# Exploring an antibody interface with TusB

Target, the sulfurtransferase complex subunit TusB from Oceanospirillaceae: MSKTLHTLNTSPSDSSTLAQCLATLSDDDVLLLIEDGVYLTLPAHRDKLPDTVKLHALAVDLEARGIQETGKIIAITDPEFVNLTLSCDRVVSWF

Starting antibody Fv: VH: QVQLVQSGAEVKKPGASVKVSCKAFGYTFTYYFIHWVRQAPGQGLEWVGWILPSYGITNYAQKFQGRVTMTRDTSISTAYMELSRLRSDDTAVYYCARLDLRRNGLDIWGQGTMVTVSS VL: DIQMTQSPSSVSASVGDRVTIACRASESIIRAFNWYQQRPGKAPQLLIYAINRLHSGVPSRFSGSGSGTDFTLTINSLQPEDFATYYCQQLNIRSSTFGGGTKLEIK

Predicted structure:
Amino acid sequence: MSKTLHTLNTSPSDSSTLAQCLATLSDDDVLLLIEDGVYLTLPAHRDKLPDTVKLHALAVDLEARGIQETGKIIAITDPEFVNLTLSCDRVVSWF
Amino acid sequence: QVQLVQSGAEVKKPGASVKVSCKAFGYTFTYYFIHWVRQAPGQGLEWVGWILPSYGITNYAQKFQGRVTMTRDTSISTAYMELSRLRSDDTAVYYCARLDLRRNGLDIWGQGTMVTVSS
Amino acid sequence: DIQMTQSPSSVSASVGDRVTIACRASESIIRAFNWYQQRPGKAPQLLIYAINRLHSGVPSRFSGSGSGTDFTLTINSLQPEDFATYYCQQLNIRSSTFGGGTKLEIK
Repeated sequence: MSKTLHTLNTSPSDSSTLAQCLATLSDDDVLLLIEDGVYLTLPAHRDKLPDTVKLHALAVDLEARGIQETGKIIAITDPEFVNLTLSCDRVVSWF
Repeated sequence: QVQLVQSGAEVKKPGASVKVSCKAFGYTFTYYFIHWVRQAPGQGLEWVGWILPSYGITNYAQKFQGRVTMTRDTSISTAYMELSRLRSDDTAVYYCARLDLRRNGLDIWGQGTMVTVSS
Repeated sequence: DIQMTQSPSSVSASVGDRVTIACRASESIIRAFNWYQQRPGKAPQLLIYAINRLHSGVPSRFSGSGSGTDFTLTINSLQPEDFATYYCQQLNIRSSTFGGGTKLEIK
């Protein structure tokens, strides 16, 4: 089964890009929040993401923004980002 | 400064092999795929393949399967591409380029290595 | 493999003109679509990524658009330094394909 890594870097204020990304996700796909996309991990924005989506966030981007991850968010390192890419058939970047 | 620096021009005879090097500066070499792209004189860009330096895993364009080998030495942040059984139509500039996973684009390119295959 | 067809193969235009370059893919592409600029004697440089996002340092007179199989690069108010060859690219983990290139000549 084909597996896509989706990276999302848009802040929570860009709801249309998020909506397109979520509509494109398949069951086996991975969603990785990077850059300003990591603001979606904040409690104020958790309702924008379905509970069924396993969230990854790039650790360097969380740290740069002073965000402490909570609960259901998997913070990943740059080597882990590379590993996620390798485990997928393609990468789609959402800006 | 982030850059890729390639080895110098090569002149080879048909049937020989060539090994081009690509040394990375200013970034963590193992965090990025290295792509190889060639360009015959007056022609367009042709993708040869990629290597993931952290694991040495490679993926080659079908046209080059069996003739190309990509390797790396992570201790000196250097990727290599070796092309064997050279033909005159392998004459080209060979580029290495870094894949920026955040943008999904080849954002840093080496200066190119001219490989000339002639009798 | 995805085939990438660029048109025109060359175009000649004056400074200040608006130029549009087309690229057609043999299969639908969601967002993994880039444009590169190659000046004579130089390595290619990333110009646009993800269809329409300008790479760092690229002037705002460049823009990209498209979806599905049809994509365009537009240069508004053409400048002398825009003399170059432009390549579209589909990029995925399994493979990559470049278009044949469009040479832009400035009168």

The site includes a helical stretch from D78 to L86, acidic E35 and D61, and a terminal segment from D89 through a strand to F95. Antibody residues are marked HC (heavy chain) or LC (light chain) and numbered sequentially along each chain; unmarked residues belong to TusB. Every structure and outcome here comes from computation, with nothing measured in the laboratory.

## 1. HC R103->Y and LC R31->K

HC R103 forms a salt bridge with E35 and touches F95; LC R31 contacts V92, W94 and the S93 backbone. What happens with tyrosine and lysine, respectively?

Result: The variant is predicted to be severely damaging and yields no reliable pose. Losing the charge that pairs with E35 may contribute.

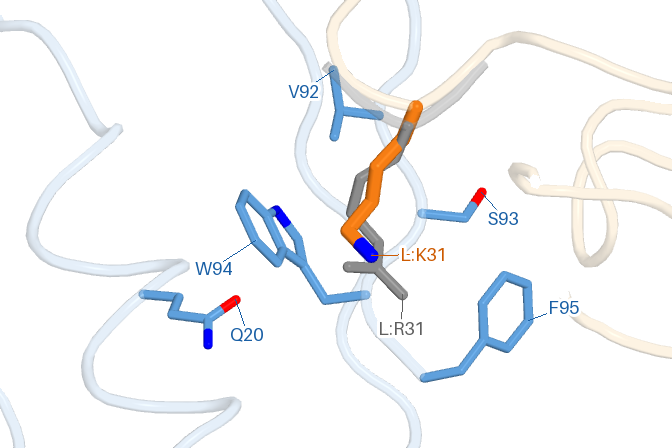
LC R31->K near V92, S93 and W94, with the old side chain gray, the new orange and target residues blue. Throughout, dashed lines are the polar contacts of just the one model drawn; only those that persist from model to model count as bonds in the text.

## 2. LC R53->Q and LC N92->F

LC R53 rests against F95, while LC N92 in CDR-L3 grazes R90. How do glutamine and phenylalanine fare?

Result: Computed to be favorable, this becomes the best design so far. LC Q53 still meets F95, LC F92 lies against R90, and LC I93 gains a backbone hydrogen bond with D89. The ring may help seat the loop beside the strand.

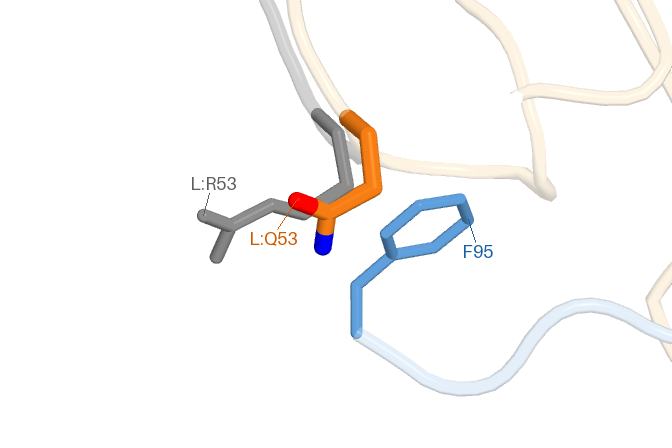
LC R53->Q beside target F95.

## 3. HC Y31->R and HC F33->Q

In CDR-H1, HC Y31 covers D78 and P79, and HC F33 covers V82, T85 and L86. What if both become flexible and polar?

Result: The pair is computed to be strongly unfavorable, leaving the antibody's placement uncertain. Glutamine probably suits the helix's nonpolar face poorly, though either mutation could be responsible.

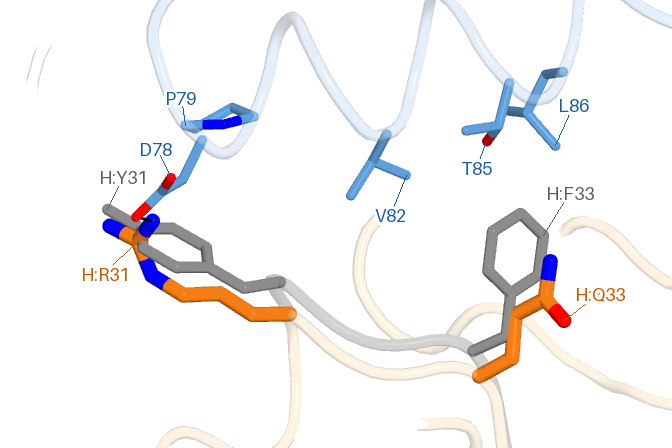
HC Y31->R and HC F33->Q with target D78, P79, V82, T85 and L86.

## 4. HC L101->F and HC R102->K

In CDR-H3, HC L101 contacts F81, V82 and T85; HC R102 touches I34 and pairs with E35, D61 and D78. Does shape matter when hydrophobicity and charge are preserved?

Result: These mutations are predicted to be highly damaging, and no dependable pose emerges. Phenylalanine may crowd the helix, or lysine may fail to span the acids as arginine's broad tip does.

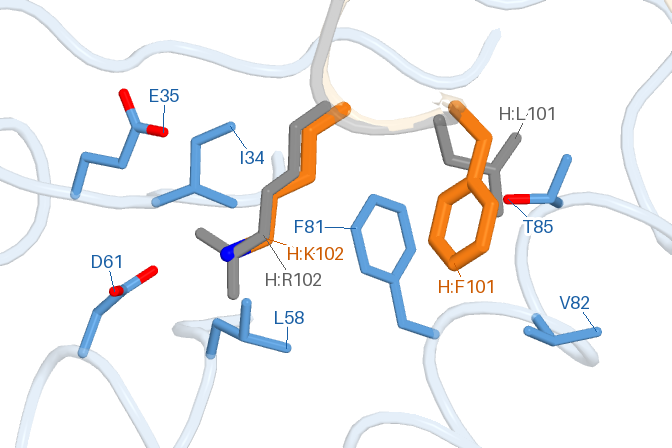
HC L101->F and HC R102->K among target I34, E35, D61, F81, V82 and T85.

## 5. HC R103->G and LC I93->D

HC R103 engages E35 and F95, and LC I93 sits against T85, D89, R90 and V91. What follows from glycine and aspartate here?

Result: The variant is computed to be very unfavorable, with no trustworthy arrangement. Glycine cannot form the salt bridge, and aspartate might repel D89.

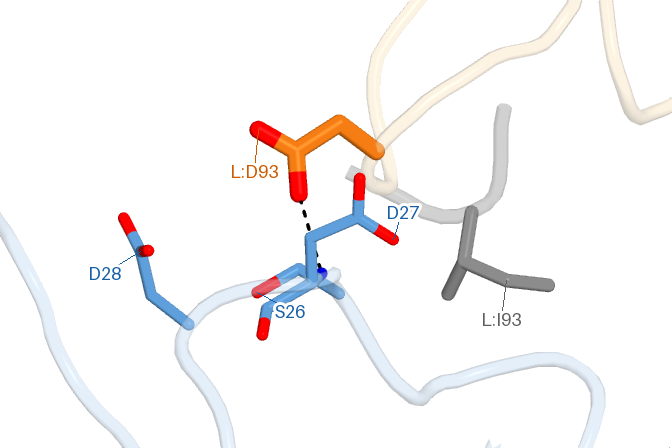
LC I93->D near target S26, D27 and D28, with the earlier binder overlaid on the new pose.

## 6. HC Y55->N and LC I51->A

HC Y55 in CDR-H2 leans on N83 and hydrogen-bonds to it; LC I51 has no consistent target contact. What does shrinking both do?

Result: The change is predicted to be advantageous, and both mutations carry forward. HC N55 only brushes N83 and L86, and LC A51 remains uninvolved, so the contacts do not explain the gain.

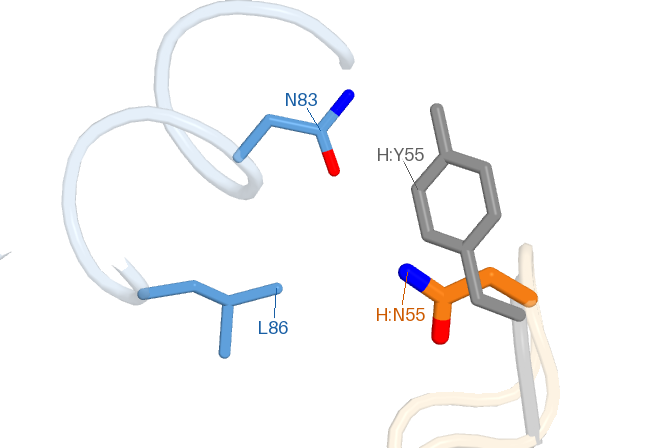
HC Y55->N beside target N83 and L86.

## 7. HC Y31->W and HC N104->Q

HC Y31 lies over D78 and P79, while HC N104 skims V91 and S93. What does enlarging both do?

Result: This is computed to be unfavorable. HC W31 keeps the same partners and HC Q104 meets V91, but LC I30 loses W94, LC F92 loses R90, and LC I93 loses its backbone bond to D89. Added bulk may displace the light chain.

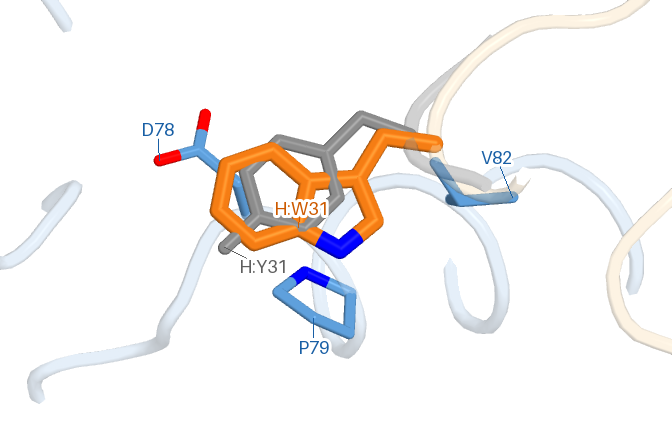
HC Y31->W with target D78, P79 and V82.

## 8. HC R103->Y and LC F92->L

HC R103 contacts E35 and F95, and LC F92 rests on R90. How do tyrosine and leucine compare?

Result: Together they are predicted to be severely damaging, with no credible pose. As in variants 1 and 5, removing HC R103 is a likely cause, although it is never changed alone.

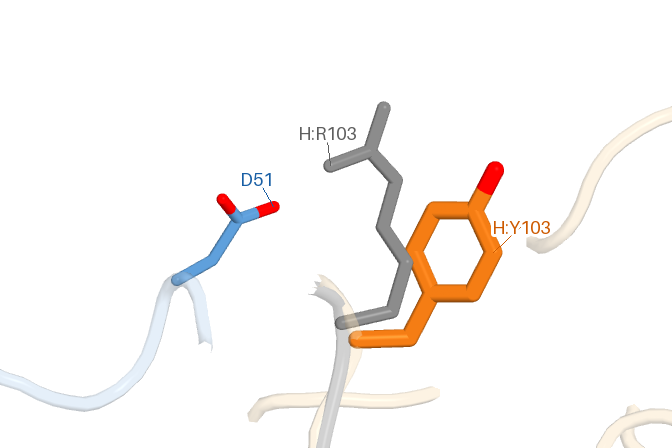
HC R103->Y near target D51, with the earlier binder overlaid on the new pose.

## 9. LC R31->Y and LC A32->W

In CDR-L1, LC R31 lies along V92 and W94, and LC A32 just reaches V91. What do aromatic rings bring?

Result: The variant is computed to be strongly unfavorable. LC Y31 meets R90, LC W32 meets V91, and both LC W32 and HC N104 hydrogen-bond to S93. However, HC R102 loses E35, HC R103 loses F95 and LC I30 loses W94, suggesting that the rings shift the whole interface.

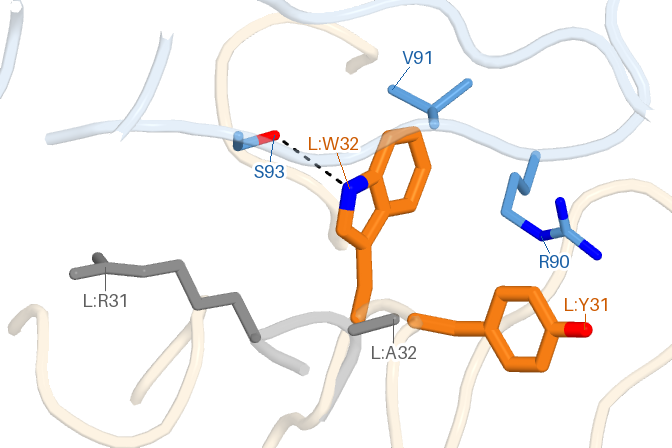
LC R31->Y and LC A32->W near target R90, V91 and S93, with the earlier binder overlaid on the new pose.

## 10. HC Y31->V and HC N55->E

HC Y31 contacts D78 and P79; HC N55 lightly touches N83 and L86. What if they become valine and glutamate?

Result: The pair is predicted to be tolerated, with little change, and is not kept. HC V31 grazes P79 and V82, and HC E55 grazes N83. Both positions seem peripheral.

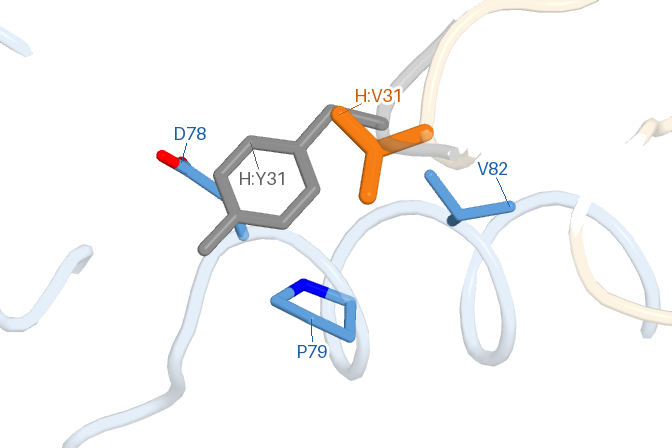
HC Y31->V with target D78, P79 and V82.

## 11. LC F33->L and LC I93->R

LC F33 makes no lasting target contact. LC I93 touches T85, D89, R90 and V91, with a backbone bond to D89. How do leucine and arginine fare?

Result: Predicted to be highly advantageous, this becomes the best design so far. LC L33 stays off the target, and LC R93 sits near the similarly charged R90. LC F92 gains V92 and a backbone bond with V91, and HC I57 reaches L86, while HC F33 loses V82 and HC L52 loses L86. Better pairing with the strand may outweigh the repulsion, but neither mutation can be credited alone.

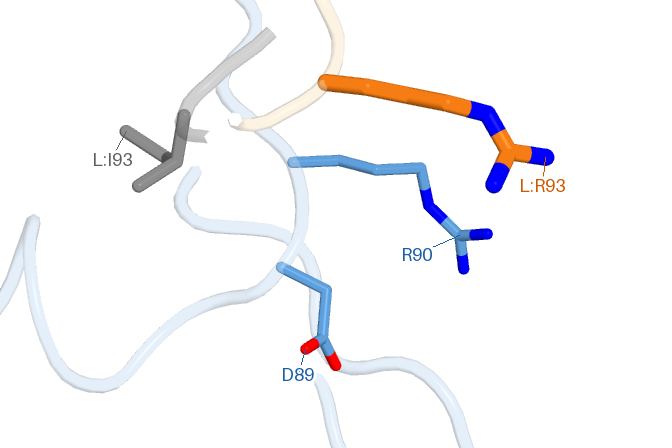
LC I93->R near target D89 and R90, with the earlier binder overlaid on the new pose.

## 12. HC F33->N and LC F92->H

HC F33 touches T85; LC F92 contacts R90, V92 and the V91 backbone. What happens with more polar replacements?

Result: They are computed to be very unfavorable. HC N33 only grazes V82, though HC L52 regains L86. LC H92 keeps R90 and adds a hydrogen bond to V91's backbone but loses V92. Reduced nonpolar packing probably outweighs that bond.

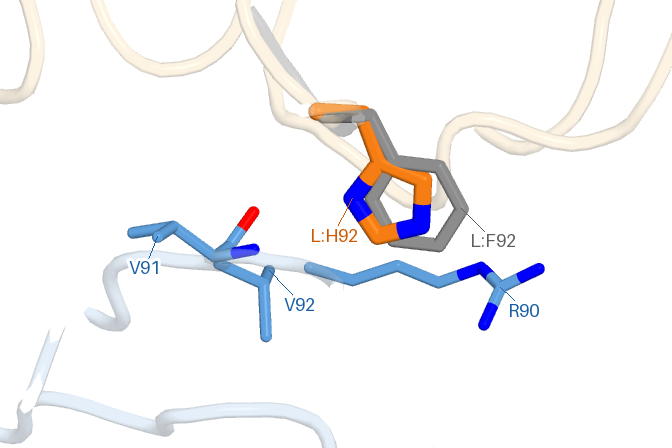
LC F92->H beside target R90, V91 and V92.

## 13. LC I30->N and LC R94->K

LC I30 touches T24, V92 and W94, while LC R94 hydrogen-bonds to the backbones of L86 and C88. Do asparagine and lysine make a difference?

Result: The mutations are predicted to be roughly neutral and are left behind. LC N30 retains V92 and LC K94 retains L86, so the lost contacts appear dispensable.

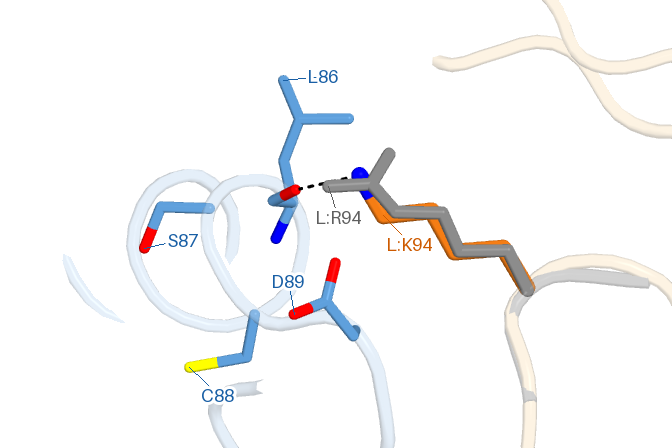
LC R94->K with target L86, S87, C88 and D89.

## 14. HC F33->Y and LC F92->N

HC F33 rests on T85, and LC F92 lies along R90 to V92. What if the first gains a hydroxyl and the second becomes a small amide?

Result: This is predicted to be damaging. HC Y33 hydrogen-bonds to T85, and LC N92 keeps only R90. HC N104 and LC R93 gain bonds to the target backbone, while LC R94 loses its own. Polar contacts again seem a poor substitute for phenylalanine's fit.

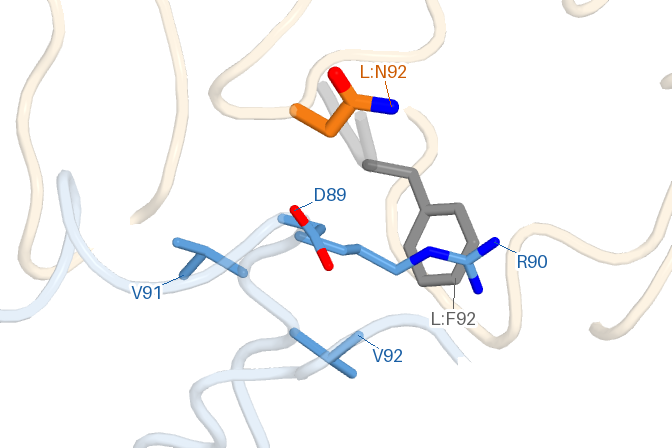
LC F92->N with target D89, R90, V91 and V92.

## 15. HC L52->A and LC R31->H

HC L52 contacts V82; LC R31 covers V92 and W94 and hydrogen-bonds to Q20. How do shorter side chains fare?

Result: The variant is computed to be favorable and becomes the best design so far. HC A52 meets L86, and HC F33 regains V82. LC H31 keeps V92 and W94 and bonds to the S93 backbone, though LC I30 loses W94. Compact residues may fit the helix and strand more closely.

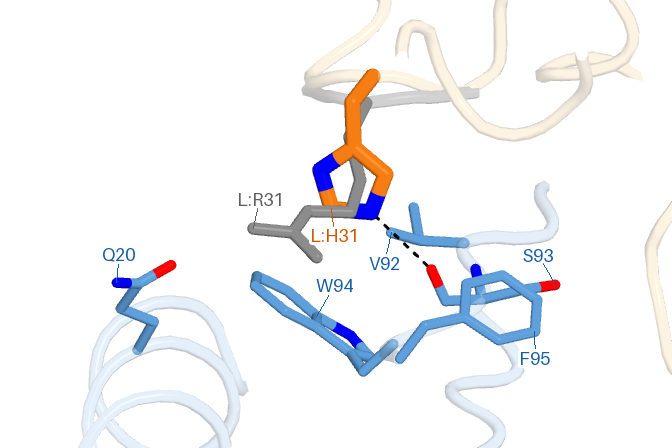
LC R31->H among target Q20, V92, S93 and W94.

## 16. HC F33->W and HC R102->W

HC F33 covers V82, T85 and L86; HC R102 touches I34 and pairs with E35 and D61. What does tryptophan do at both positions?

Result: It is predicted to be severely damaging, and the pose is unresolved. Tryptophan cannot supply the salt bridges, and its bulk may crowd either site.

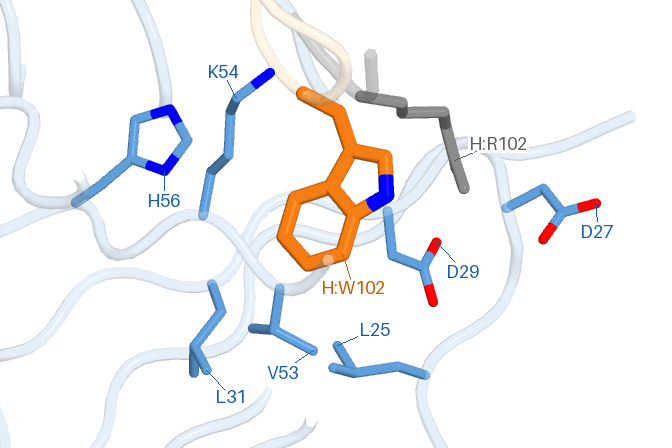
HC R102->W near target D27, D29, K54 and H56, with the earlier binder overlaid on the new pose.

## 17. HC A52->V and LC I30->Q

HC A52 touches L86, and LC I30 touches V92. What changes with valine and glutamine?

Result: Predicted to be tolerated without clear gain, the pair is not adopted. Both contacts persist, although HC F33 loses V82. These positions appear to allow some variety.

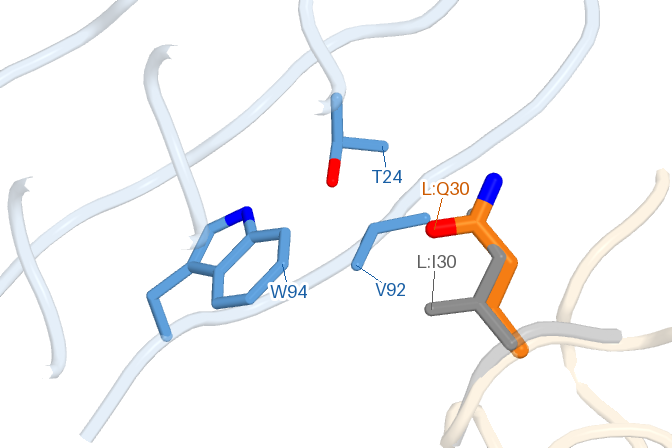
LC I30->Q near target T24, V92 and W94.

## 18. HC N104->Q and LC A50->R

HC N104 sits against V91, and LC A50 in CDR-L2 against F95. What comes of lengthening both?

Result: The variant is computed to be strongly unfavorable. HC Q104 keeps V91, and LC R50 touches F95 and bonds to the S93 backbone, but HC L101 loses T85. Crowding is possible, though the contacts hardly explain so large a drop.

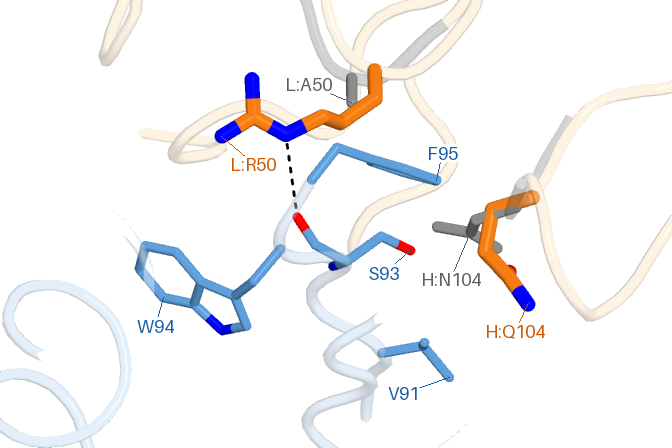
LC A50->R and HC N104->Q with target V91, S93, W94 and F95.

## What the predictions favor

Variant 15 is the best overall and is computed to be far more favorable than the start. It carries HC L52->A, HC Y55->N, LC R31->H, LC F33->L, LC I51->A, LC R53->Q, LC N92->F and LC I93->R.

Final sequence: VH: QVQLVQSGAEVKKPGASVKVSCKAFGYTFTYYFIHWVRQAPGQGLEWVGWIAPSNGITNYAQKFQGRVTMTRDTSISTAYMELSRLRSDDTAVYYCARLDLRRNGLDIWGQGTMVTVSS VL: DIQMTQSPSSVSASVGDRVTIACRASESIIHALNWYQQRPGKAPQLLIYAANQLHSGVPSRFSGSGSGTDFTLTINSLQPEDFATYYCQQLFRRSSTFGGGTKLEIK

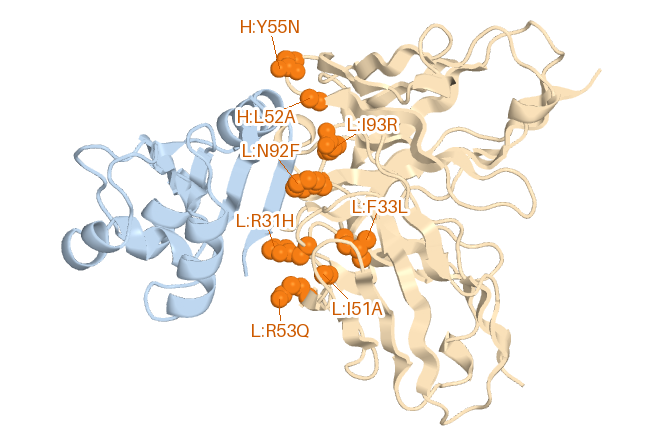
The final complex, with TusB pale blue, the antibody pale orange and side chains that differ from the start as orange spheres.

Because mutations come in pairs, individual preferences are inferences. The predictions favor arginines at HC 102, facing E35 and D61, and HC 103, facing E35 and F95. On the helix they favor hydrophobic HC F33 and HC L101, with HC W50, HC I57 and a small HC 52 around L86.

Along the strand, they favor LC F92 against R90 and V92 with its backbone bonded to V91, and compact LC H31 beside V92, S93 and W94. LC Y49, LC A50 and LC Q53 surround F95. There is more freedom at HC 31, HC 55 and LC 30, and lysine can stand in at LC 94.

The predictions argue against removing the CDR-H3 arginines, making HC F33 or LC F92 polar, or adding bulk at LC 32, LC 50, HC 101 or HC 104, even when a new hydrogen bond comes with the change.